# Reshaping a nanobody against zinc D-Ala-D-Ala carboxypeptidase

The target is zinc D-Ala-D-Ala carboxypeptidase: MPSQTAHFKAAEWRCKCSRCNKQVAHKMLPKVMEAVEAIRVKAGRPLVLNSAYRCARHPEEAKKAKPGQHNAGTAVDIRVSGGAERLEIIKLGLEFGATGIGVANGFVHLDWRSDTPVAFVY

The binder starts as this nanobody, numbered sequentially along its chain: QVQLQESGGGLVQAGGSLRLSCAASGSISSNMFHGWYRQAPGKEREQVAGITSDGNSSYADSVKGRFTISRDNDTVYLQMNSLKPEDTAVYYCAALEVFRAIGRPNSAYWGQGTQVTVSS

Predicted complex (target, then binder):
């Protein structure tokens, strides 16, 4: 399993909860990591991952009845500022096979879920 | 199924060069991204280079300026110049296949690896 990609160091993929503190190996799917790297390459500028892998003890995961896409290793939240960046990341997510799109004011959630594709708002 | 096979590895002295090749058996219908990864003994696997289907390339900081990824039809290459002992690793080719169809997720394929050994 890869620890990092060319533009995203291992710590950027790791769970940021207080227990893991970006020090515990992540469980991101390699094909998802490749898609995210390709998005970064096509964007042609640095991207910030607000979140990638989340362990089961992550506060957002711990309150769910079943594992979310971040715990499955199939999701990232990419920081955006303003509508143009938001649209850019949505377009690139679709180009590289994202099937779940979540729109927030400050980030776009992309996931590679295997079931019905969805778009949602926070 | 698609299979990837690396070639071109071997033993080389520091400062030398090698060219790795990645050949696919089978047909990849829609390739959006290829990558070269490496894994040194006792270390985690890391991506060193990537290339999109339209030719945009990326490099890890540790190899930038020394390695060049390229593609020629169905073959992806990694030109490795100014090799250092720290570049000693098994090198793996990877391919991401994107279908862009409902219910058809991306597929990733990996080669079995080729050994690169850089002696001082």
């Amino acid at each position: 399993m890869p620890s990092q990609t060319a533009h995203f160091k291992a710590a950027e993929w790791r769970c940021k909860c207080s227990r893991c503190n970006k020090q515990v190996a992540h469980k991101m799917l390699p094909k998802v990591m490749e898609a995210v790297e390709a998005i970064r390459v096509k964007a042609g500028r640095p991207l910030v991952l607000n979140s990638a892998y989340r362990c089961a003890r992550h506060p957002e995961e711990a309150k769910k009845a079943k594992p979310g896409q971040h715990n499955a290793g199939t999701a990232v939240d990419i920081r955006v500022s303003g509508g143009a960046e938001r649209l850019e990341i949505i377009k690139l997510g679709l180009e590289f096979g994202a099937t779940g799109i979540g729109v927030a004011n400050g980030f776009v959630h992309l996931d590679w879920r295997s079931d019905t594709p969805v778009a949602f708002v926070y | 199924q698609v299979q990837l096979q690396e070639s071109g590895g071997g033993l080389v002295q520091a400062g030398g060069s090698l060219r790795l090749s990645c050949a696919a058996s089978g047909s990849i219908s829609s390739n959006m991204f290829h990558g070269w990864y490496r894994q040194a003994p006792g270390k985690e696997r890391e991506q060193v280079a990537g290339i999109t289907s339209d030719g945009n390339s990326s490099y890890a900081d540790s190899v930038k300026g020394r390695f060049t990824i390229s593609r020629d039809n169905d073959t992806v290459y990694l030109q490795m110049n100014s090799l250092k002992p720290e570049d000693t690793a098994v090198y793996y080719c990877a391919a991401l296949e994107v279908f862009r169809a409902i219910g058809r997720p991306n597929s990733a394929y990996w080669g079995q690896g080729t050994q690169v050994t850089v002696s001082s």

The target offers a helical face from Pro30 to Lys42, a neighbouring patch around Glu95 and Phe96, and an N-terminal loop. The nanobody's binding loops, CDR1, CDR2 and CDR3, cover the helical regions, while its framework pairs backbone to backbone with target Ser3 and Gln4.

All structures and outcomes here are computed, with no experimental confirmation. Each step makes swaps in the parent sequence, the best binder so far, and is compared with it.

## CDR3 beside the target helix

Step 1 changes alanine 94 to glycine and alanine 101 to arginine, both in CDR3. The pair is predicted to be helpful and is carried forward. Position 94 only grazes target Glu34 before and after, position 101 has no lasting partner, and binder Trp110 loses its packing against target Pro2. These contacts do not explain the gain.

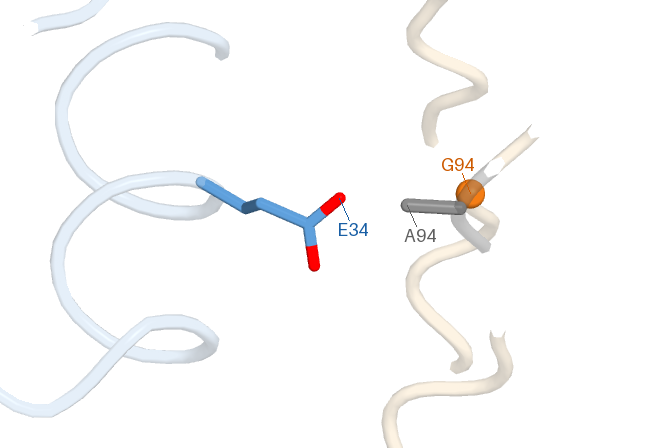
Alanine 94 to glycine beside target Glu34, with the old side chain gray, the new one orange and the target's residues blue. The close-ups each come from a single predicted structure, whose polar contacts are dashed; the text counts only contacts that most of the models share.

Step 2 swaps leucine 96 to isoleucine, proline 105 to phenylalanine and asparagine 106 to arginine, all in CDR3. Predicted affinity is far lower. In the parent sequence, Leu96 rests against target Lys31, Glu34 and Ala35, while binder Asn106 hydrogen-bonds to target Lys31 and the Phe96 backbone. The variant cannot be placed reliably, so its contacts are unknown.

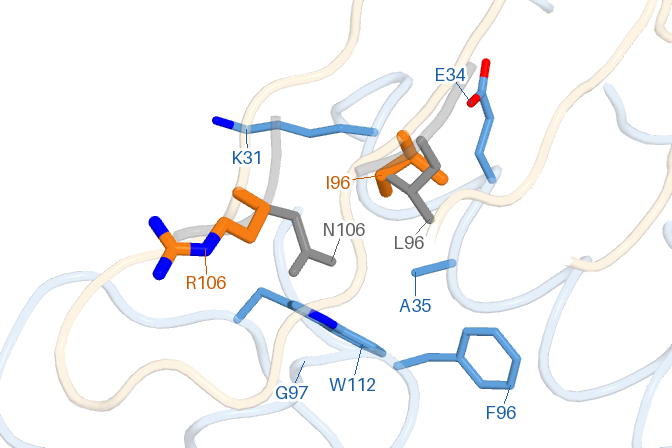
Asparagine 106 to arginine and leucine 96 to isoleucine, near target Lys31, Glu34 and Phe96.

## CDR2 and its neighbouring loops

Step 3 combines serine 57 to threonine and serine 58 to glycine in CDR2 with valine 98 to proline in CDR3. It ranks far lower. Glycine removes the hydroxyl that bonds to target Glu37, and proline replaces a valine lying against target Phe96. Proline may distort the loop, but there is no dependable complex to inspect.

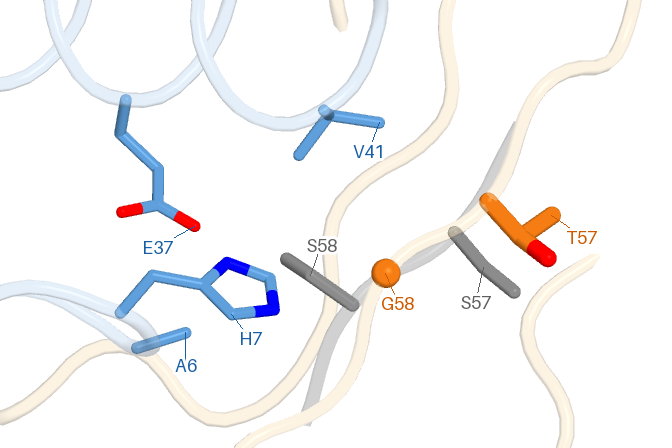
Serine 58 to glycine and serine 57 to threonine, near target His7, Glu37 and Val41.

Step 4 takes phenylalanine 33 to arginine in CDR1, aspartate 54 to tyrosine in CDR2 and alanine 95 to lysine in CDR3. The modelled interaction gets much weaker, and the placement becomes uncertain. The binder gives up both a ring against target Glu37 and Ala38 and a salt bridge to target Lys42; either loss could matter.

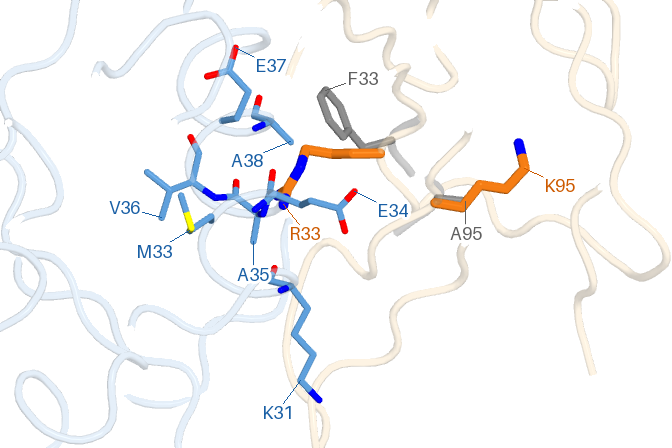
Phenylalanine 33 to arginine and alanine 95 to lysine, overlaid on the parent's pose near target Glu34, Glu37 and Ala38.

Step 5 makes just serine 58 to glycine and valine 98 to proline. This variant is predicted to bind far more weakly. Binder Gly58 loses the bond to target Glu37, and position 98 leaves target Phe96 to skim Glu95. Binder Leu96 also slips off target Lys31, and new packing by binder Phe33 and Gln47 apparently cannot compensate.

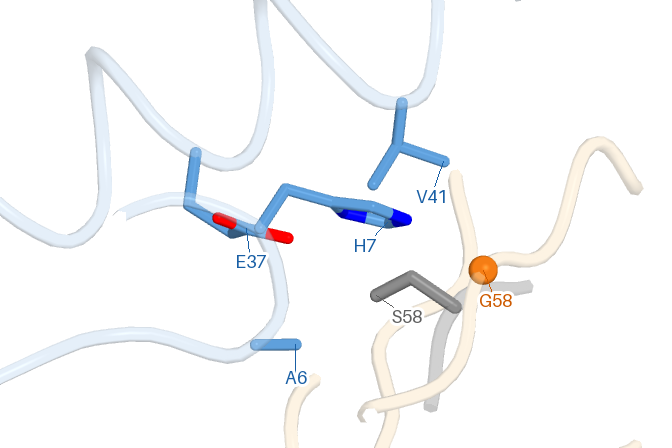
Serine 58 to glycine, with target Ala6, His7, Glu37 and Val41.

Step 6 stays within CDR2: aspartate 54 to alanine, asparagine 56 to glutamine and serine 57 to threonine. The set is predicted to be very harmful. Binder Gln56 gains packing against target Lys42, but position 54 loses both its packing and its salt bridge there. Neutral contact may be a poor substitute for that charge pair.

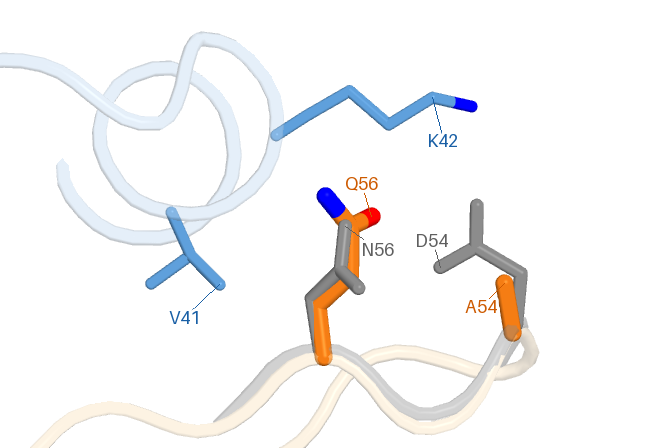
Asparagine 56 to glutamine and aspartate 54 to alanine, beside target Val41 and Lys42.

Step 7 changes serine 58 to glutamate and, in CDR3, alanine 95 to isoleucine and glycine 103 to proline. Predicted affinity falls sharply, and no trustworthy arrangement emerges. An acid replacing the hydrogen-bond partner of target Glu37 could be repelled, though either CDR3 swap might also strain its loop.

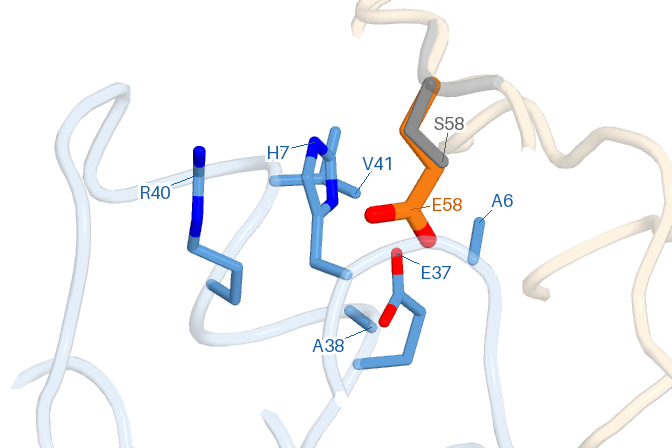
Serine 58 to glutamate, overlaid on the parent's pose near target Glu37, Arg40 and Val41.

Step 8 tries serine 58 to asparagine with glycine 94 to arginine and alanine 108 to glycine at the ends of CDR3. It ranks much lower. Arginine adds bulk near target Glu34, while glycine removes the methyl group that meets target Lys31. With the binder's position unresolved, the cause stays open.

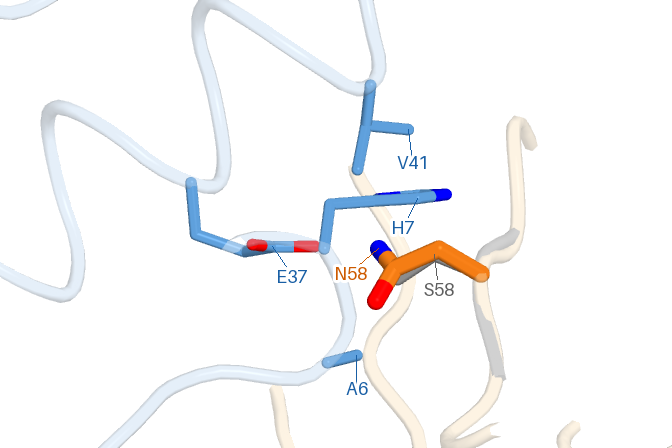
Serine 58 to asparagine, overlaid on the parent's pose near target His7, Glu37 and Val41.

Step 9 swaps phenylalanine 33 to tyrosine, serine 57 to threonine and serine 58 to glycine. The modelled interaction gets stronger, and all three enter the parent sequence. Binder Tyr33 keeps a ring against target Ala38, although positions 33 and 58 both let go of target Glu37. Elsewhere, binder Ala60 settles against target Ala6, and binder Arg100 packs against target Glu95 and bonds to its backbone.

The same CDR2 swaps appear in step 3, which casts suspicion on the proline at binder position 98 in steps 3 and 5.

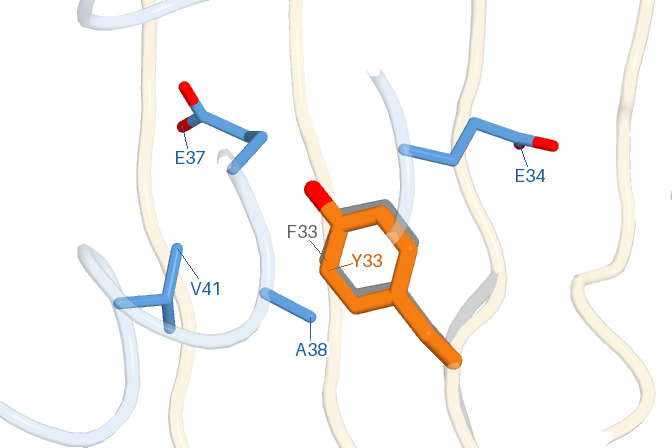
Phenylalanine 33 to tyrosine, with target Glu34, Glu37, Ala38 and Val41.

## Around target Lys31, Glu95 and Phe96

Step 10 changes leucine 96 to isoleucine and asparagine 106 to serine. The design is predicted to bind much more weakly. As in step 2, which shares the isoleucine, it finds no convincing placement. Branching nearer the backbone may spoil the fit against the target helix, or serine may be too short to reach the target's Phe96 backbone.

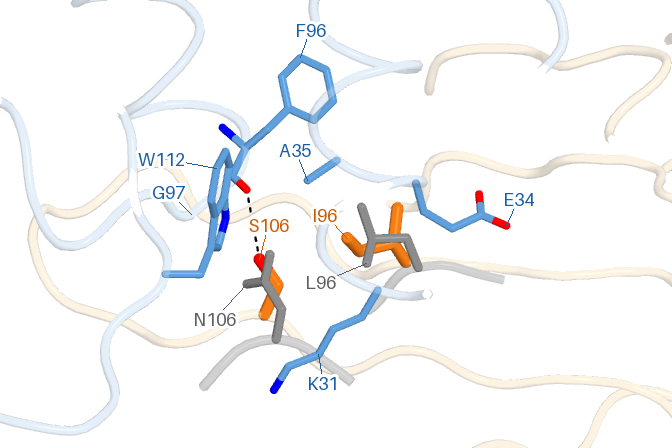
Asparagine 106 to serine and leucine 96 to isoleucine, near target Lys31, Ala35 and Phe96.

Step 11 brings tyrosine 33 to methionine, valine 98 to isoleucine and asparagine 106 to histidine. Together they are predicted to be strongly harmful. The ring facing target Ala38 disappears, and two side chains beside target Phe96 grow. Crowding is plausible, but the modelled complex is too uncertain to show it.

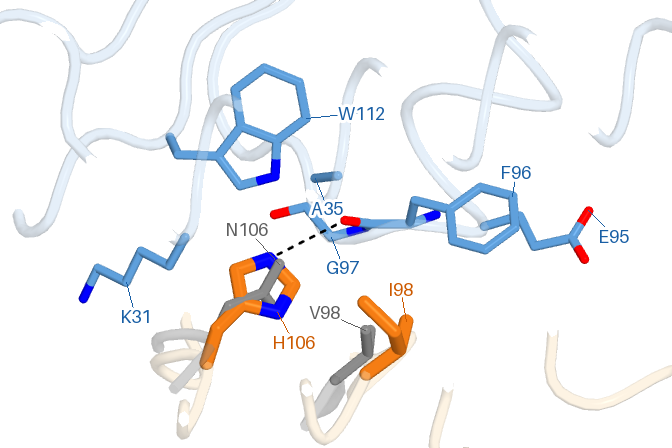
Asparagine 106 to histidine and valine 98 to isoleucine, near target Glu95, Phe96 and Trp112.

Step 12 swaps methionine 32 to leucine in CDR1 and arginine 100 to tyrosine in CDR3. Predicted affinity is much lower. Leucine loses methionine's contact with target Phe96. Tyrosine keeps the bond to the target's Glu95 backbone but no longer packs there, and removing a positive charge near that acid may add to the cost.

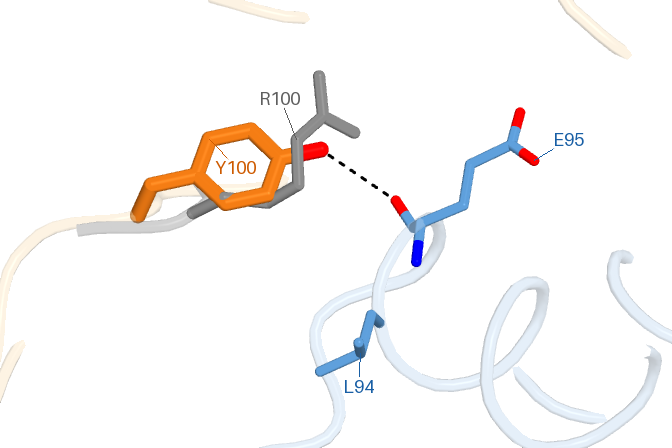
Arginine 100 to tyrosine, beside target Leu94 and Glu95.

Step 13 makes methionine 32 to alanine, asparagine 56 to arginine and asparagine 106 to proline. The set is predicted to be harmless but no better, so the parent sequence stays. Binder Pro106 trades hydrogen bonds for packing against target Gly97 and Trp112, and binder Arg56 engages target Lys42. These gains may offset the contacts that positions 32 and 100 lose with target Phe96 and Glu95.

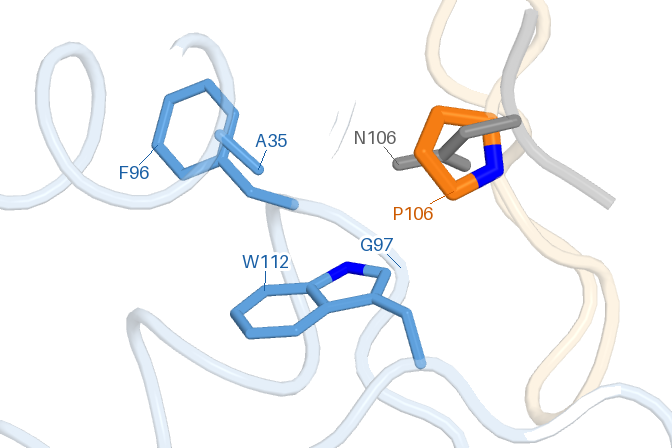
Asparagine 106 to proline, with target Ala35, Phe96, Gly97 and Trp112.

Step 14 joins asparagine 106 to proline with glycine 58 to alanine and alanine 108 to serine. It ranks far lower. The proline packs as before, suggesting that its companions matter. Binder Ser108 gains a hydrogen bond to target Glu34 while framework Tyr37 loses one, and binder Ala58 makes only glancing contacts.

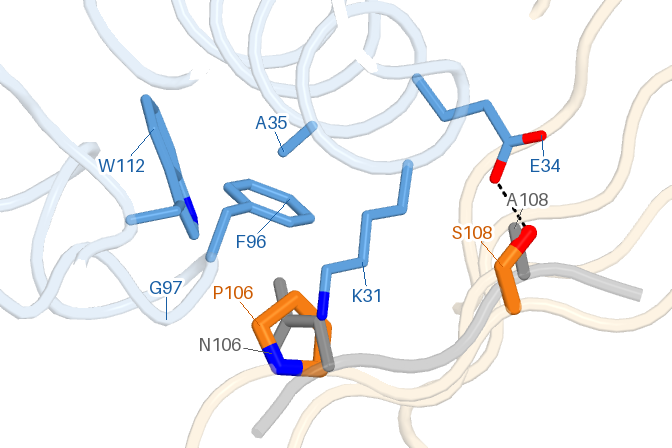
Asparagine 106 to proline and alanine 108 to serine, near target Lys31, Glu34 and Trp112.

## Along the helix from target Lys31 to Lys42

Step 15 changes tyrosine 33 to lysine and alanine 95 to asparagine. The modelled interaction becomes far weaker, with no reliable docking. Like step 4, it replaces the ring over target Ala38 with a flexible, charged chain and enlarges binder position 95, so the two effects cannot be separated.

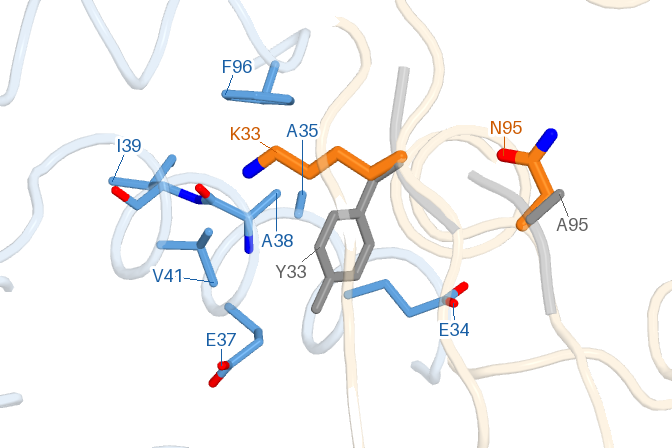
Tyrosine 33 to lysine and alanine 95 to asparagine, overlaid on the parent's pose near target Glu34, Glu37 and Ala38.

Step 16 takes tyrosine 59 to leucine in CDR2 and asparagine 106 to leucine. Predicted affinity is lower. Position 59 still only brushes target Ala6 and His7. Binder Leu106 keeps its backbone bond to target Lys31 and packs against Lys31 and Trp112, but loses the bond to target Phe96. Binder Met32, Asp54 and Arg100 also lose contacts, perhaps outweighing the new packing.

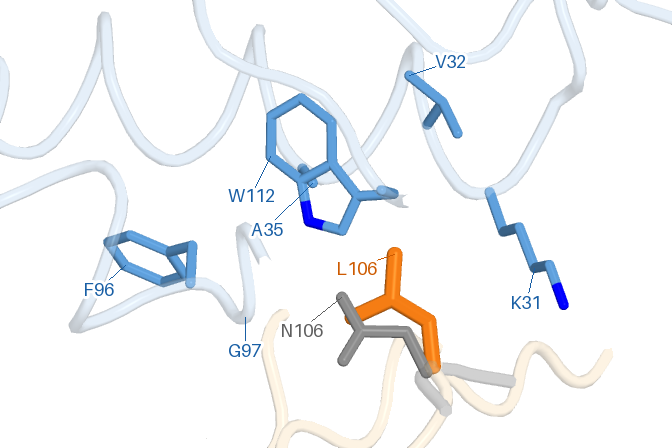
Asparagine 106 to leucine, among target Lys31, Phe96 and Trp112.

Step 17 returns glycine 94 to alanine and swaps asparagine 106 to valine. It ranks about level and is not kept. Binder Val106 retains the backbone bond to target Lys31 and nestles against Lys31, Gly97 and Trp112. This nonpolar contact may balance its lost bond to target Phe96 and binder Arg100's lost hold on target Glu95.

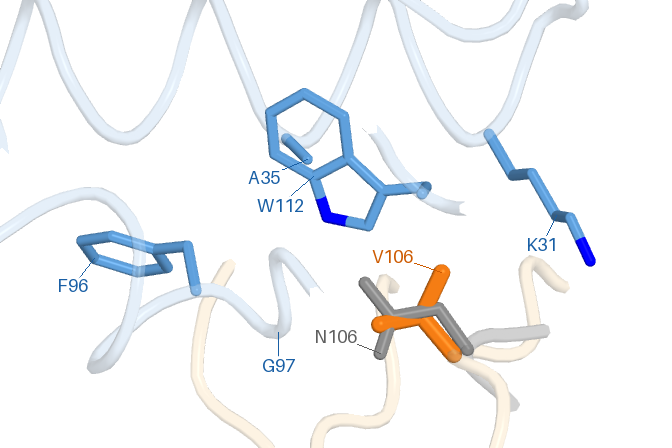
Asparagine 106 to valine, among target Lys31, Gly97 and Trp112.

Step 18 swaps asparagine 56 to tyrosine, proline 105 to glycine and alanine 108 to aspartate. The variant is predicted to bind more tightly, and all three are kept. Binder Tyr56 lies against target Lys42, which asparagine hardly reached, and binder Thr52 joins it. Binder Gly105 has no stable contact.

Binder Asp108 keeps the packing against target Lys31, where its negative charge may help despite nearby target Glu34. The gain comes even though binder Met32 and Tyr37 lose contact with target Phe96 and Glu34 respectively, and no single swap can take the credit.

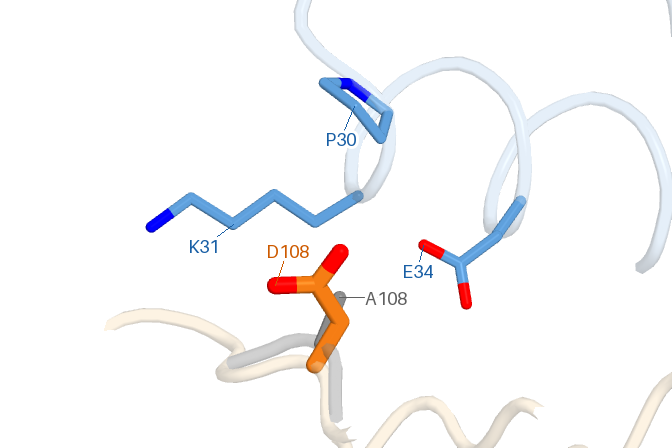
Alanine 108 to aspartate, beside target Pro30, Lys31 and Glu34.

## The whole interface

The best design combines steps 1, 9 and 18 and ranks far above the start, with a confidently predicted interface: QVQLQESGGGLVQAGGSLRLSCAASGSISSNMYHGWYRQAPGKEREQVAGITSDGYTGYADSVKGRFTISRDNDTVYLQMNSLKPEDTAVYYCGALEVFRRIGRGNSDYWGQGTQVTVSS

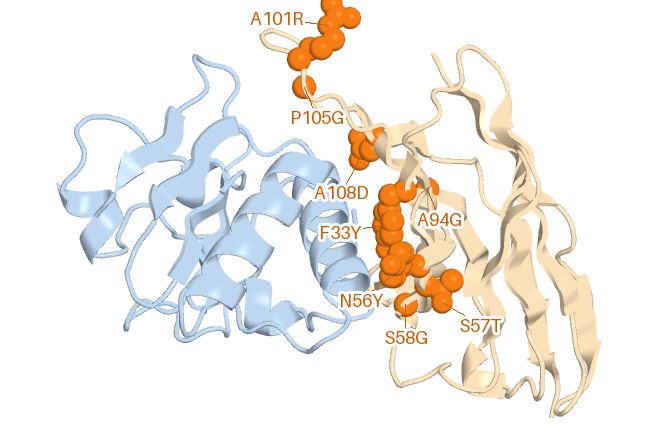
The final complex, with the target pale blue, the binder pale orange and side chains that differ from the start as orange spheres.

The predictions favor a binder that surrounds target Lys42, with an acid at position 54 for its charge and Thr52 and Tyr56 for packing. Along the same helix, they favor an aromatic ring at binder position 33 over target Ala38 and leucine at 96 against target Lys31, Glu34 and Ala35. Aspartate at binder position 108 is accommodated beside target Lys31.

On the neighbouring patch, the favored arrangement has binder Val98 against target Phe96, binder Arg100 at the target's Glu95 backbone and binder Ile102 on target Pro117. Binder position 106 hydrogen-bonds as asparagine, though proline or valine can pack there in some combinations. Framework residues 44 to 47 hold the target's N-terminal loop, and alternatives there are untested.

The predictions disfavor combinations that remove the binder's ring at 33 or acid at 54, enlarge Ala95, or replace Leu96, Val98 or Arg100. Every step changes several residues at once, so these preferences are inferences from combinations.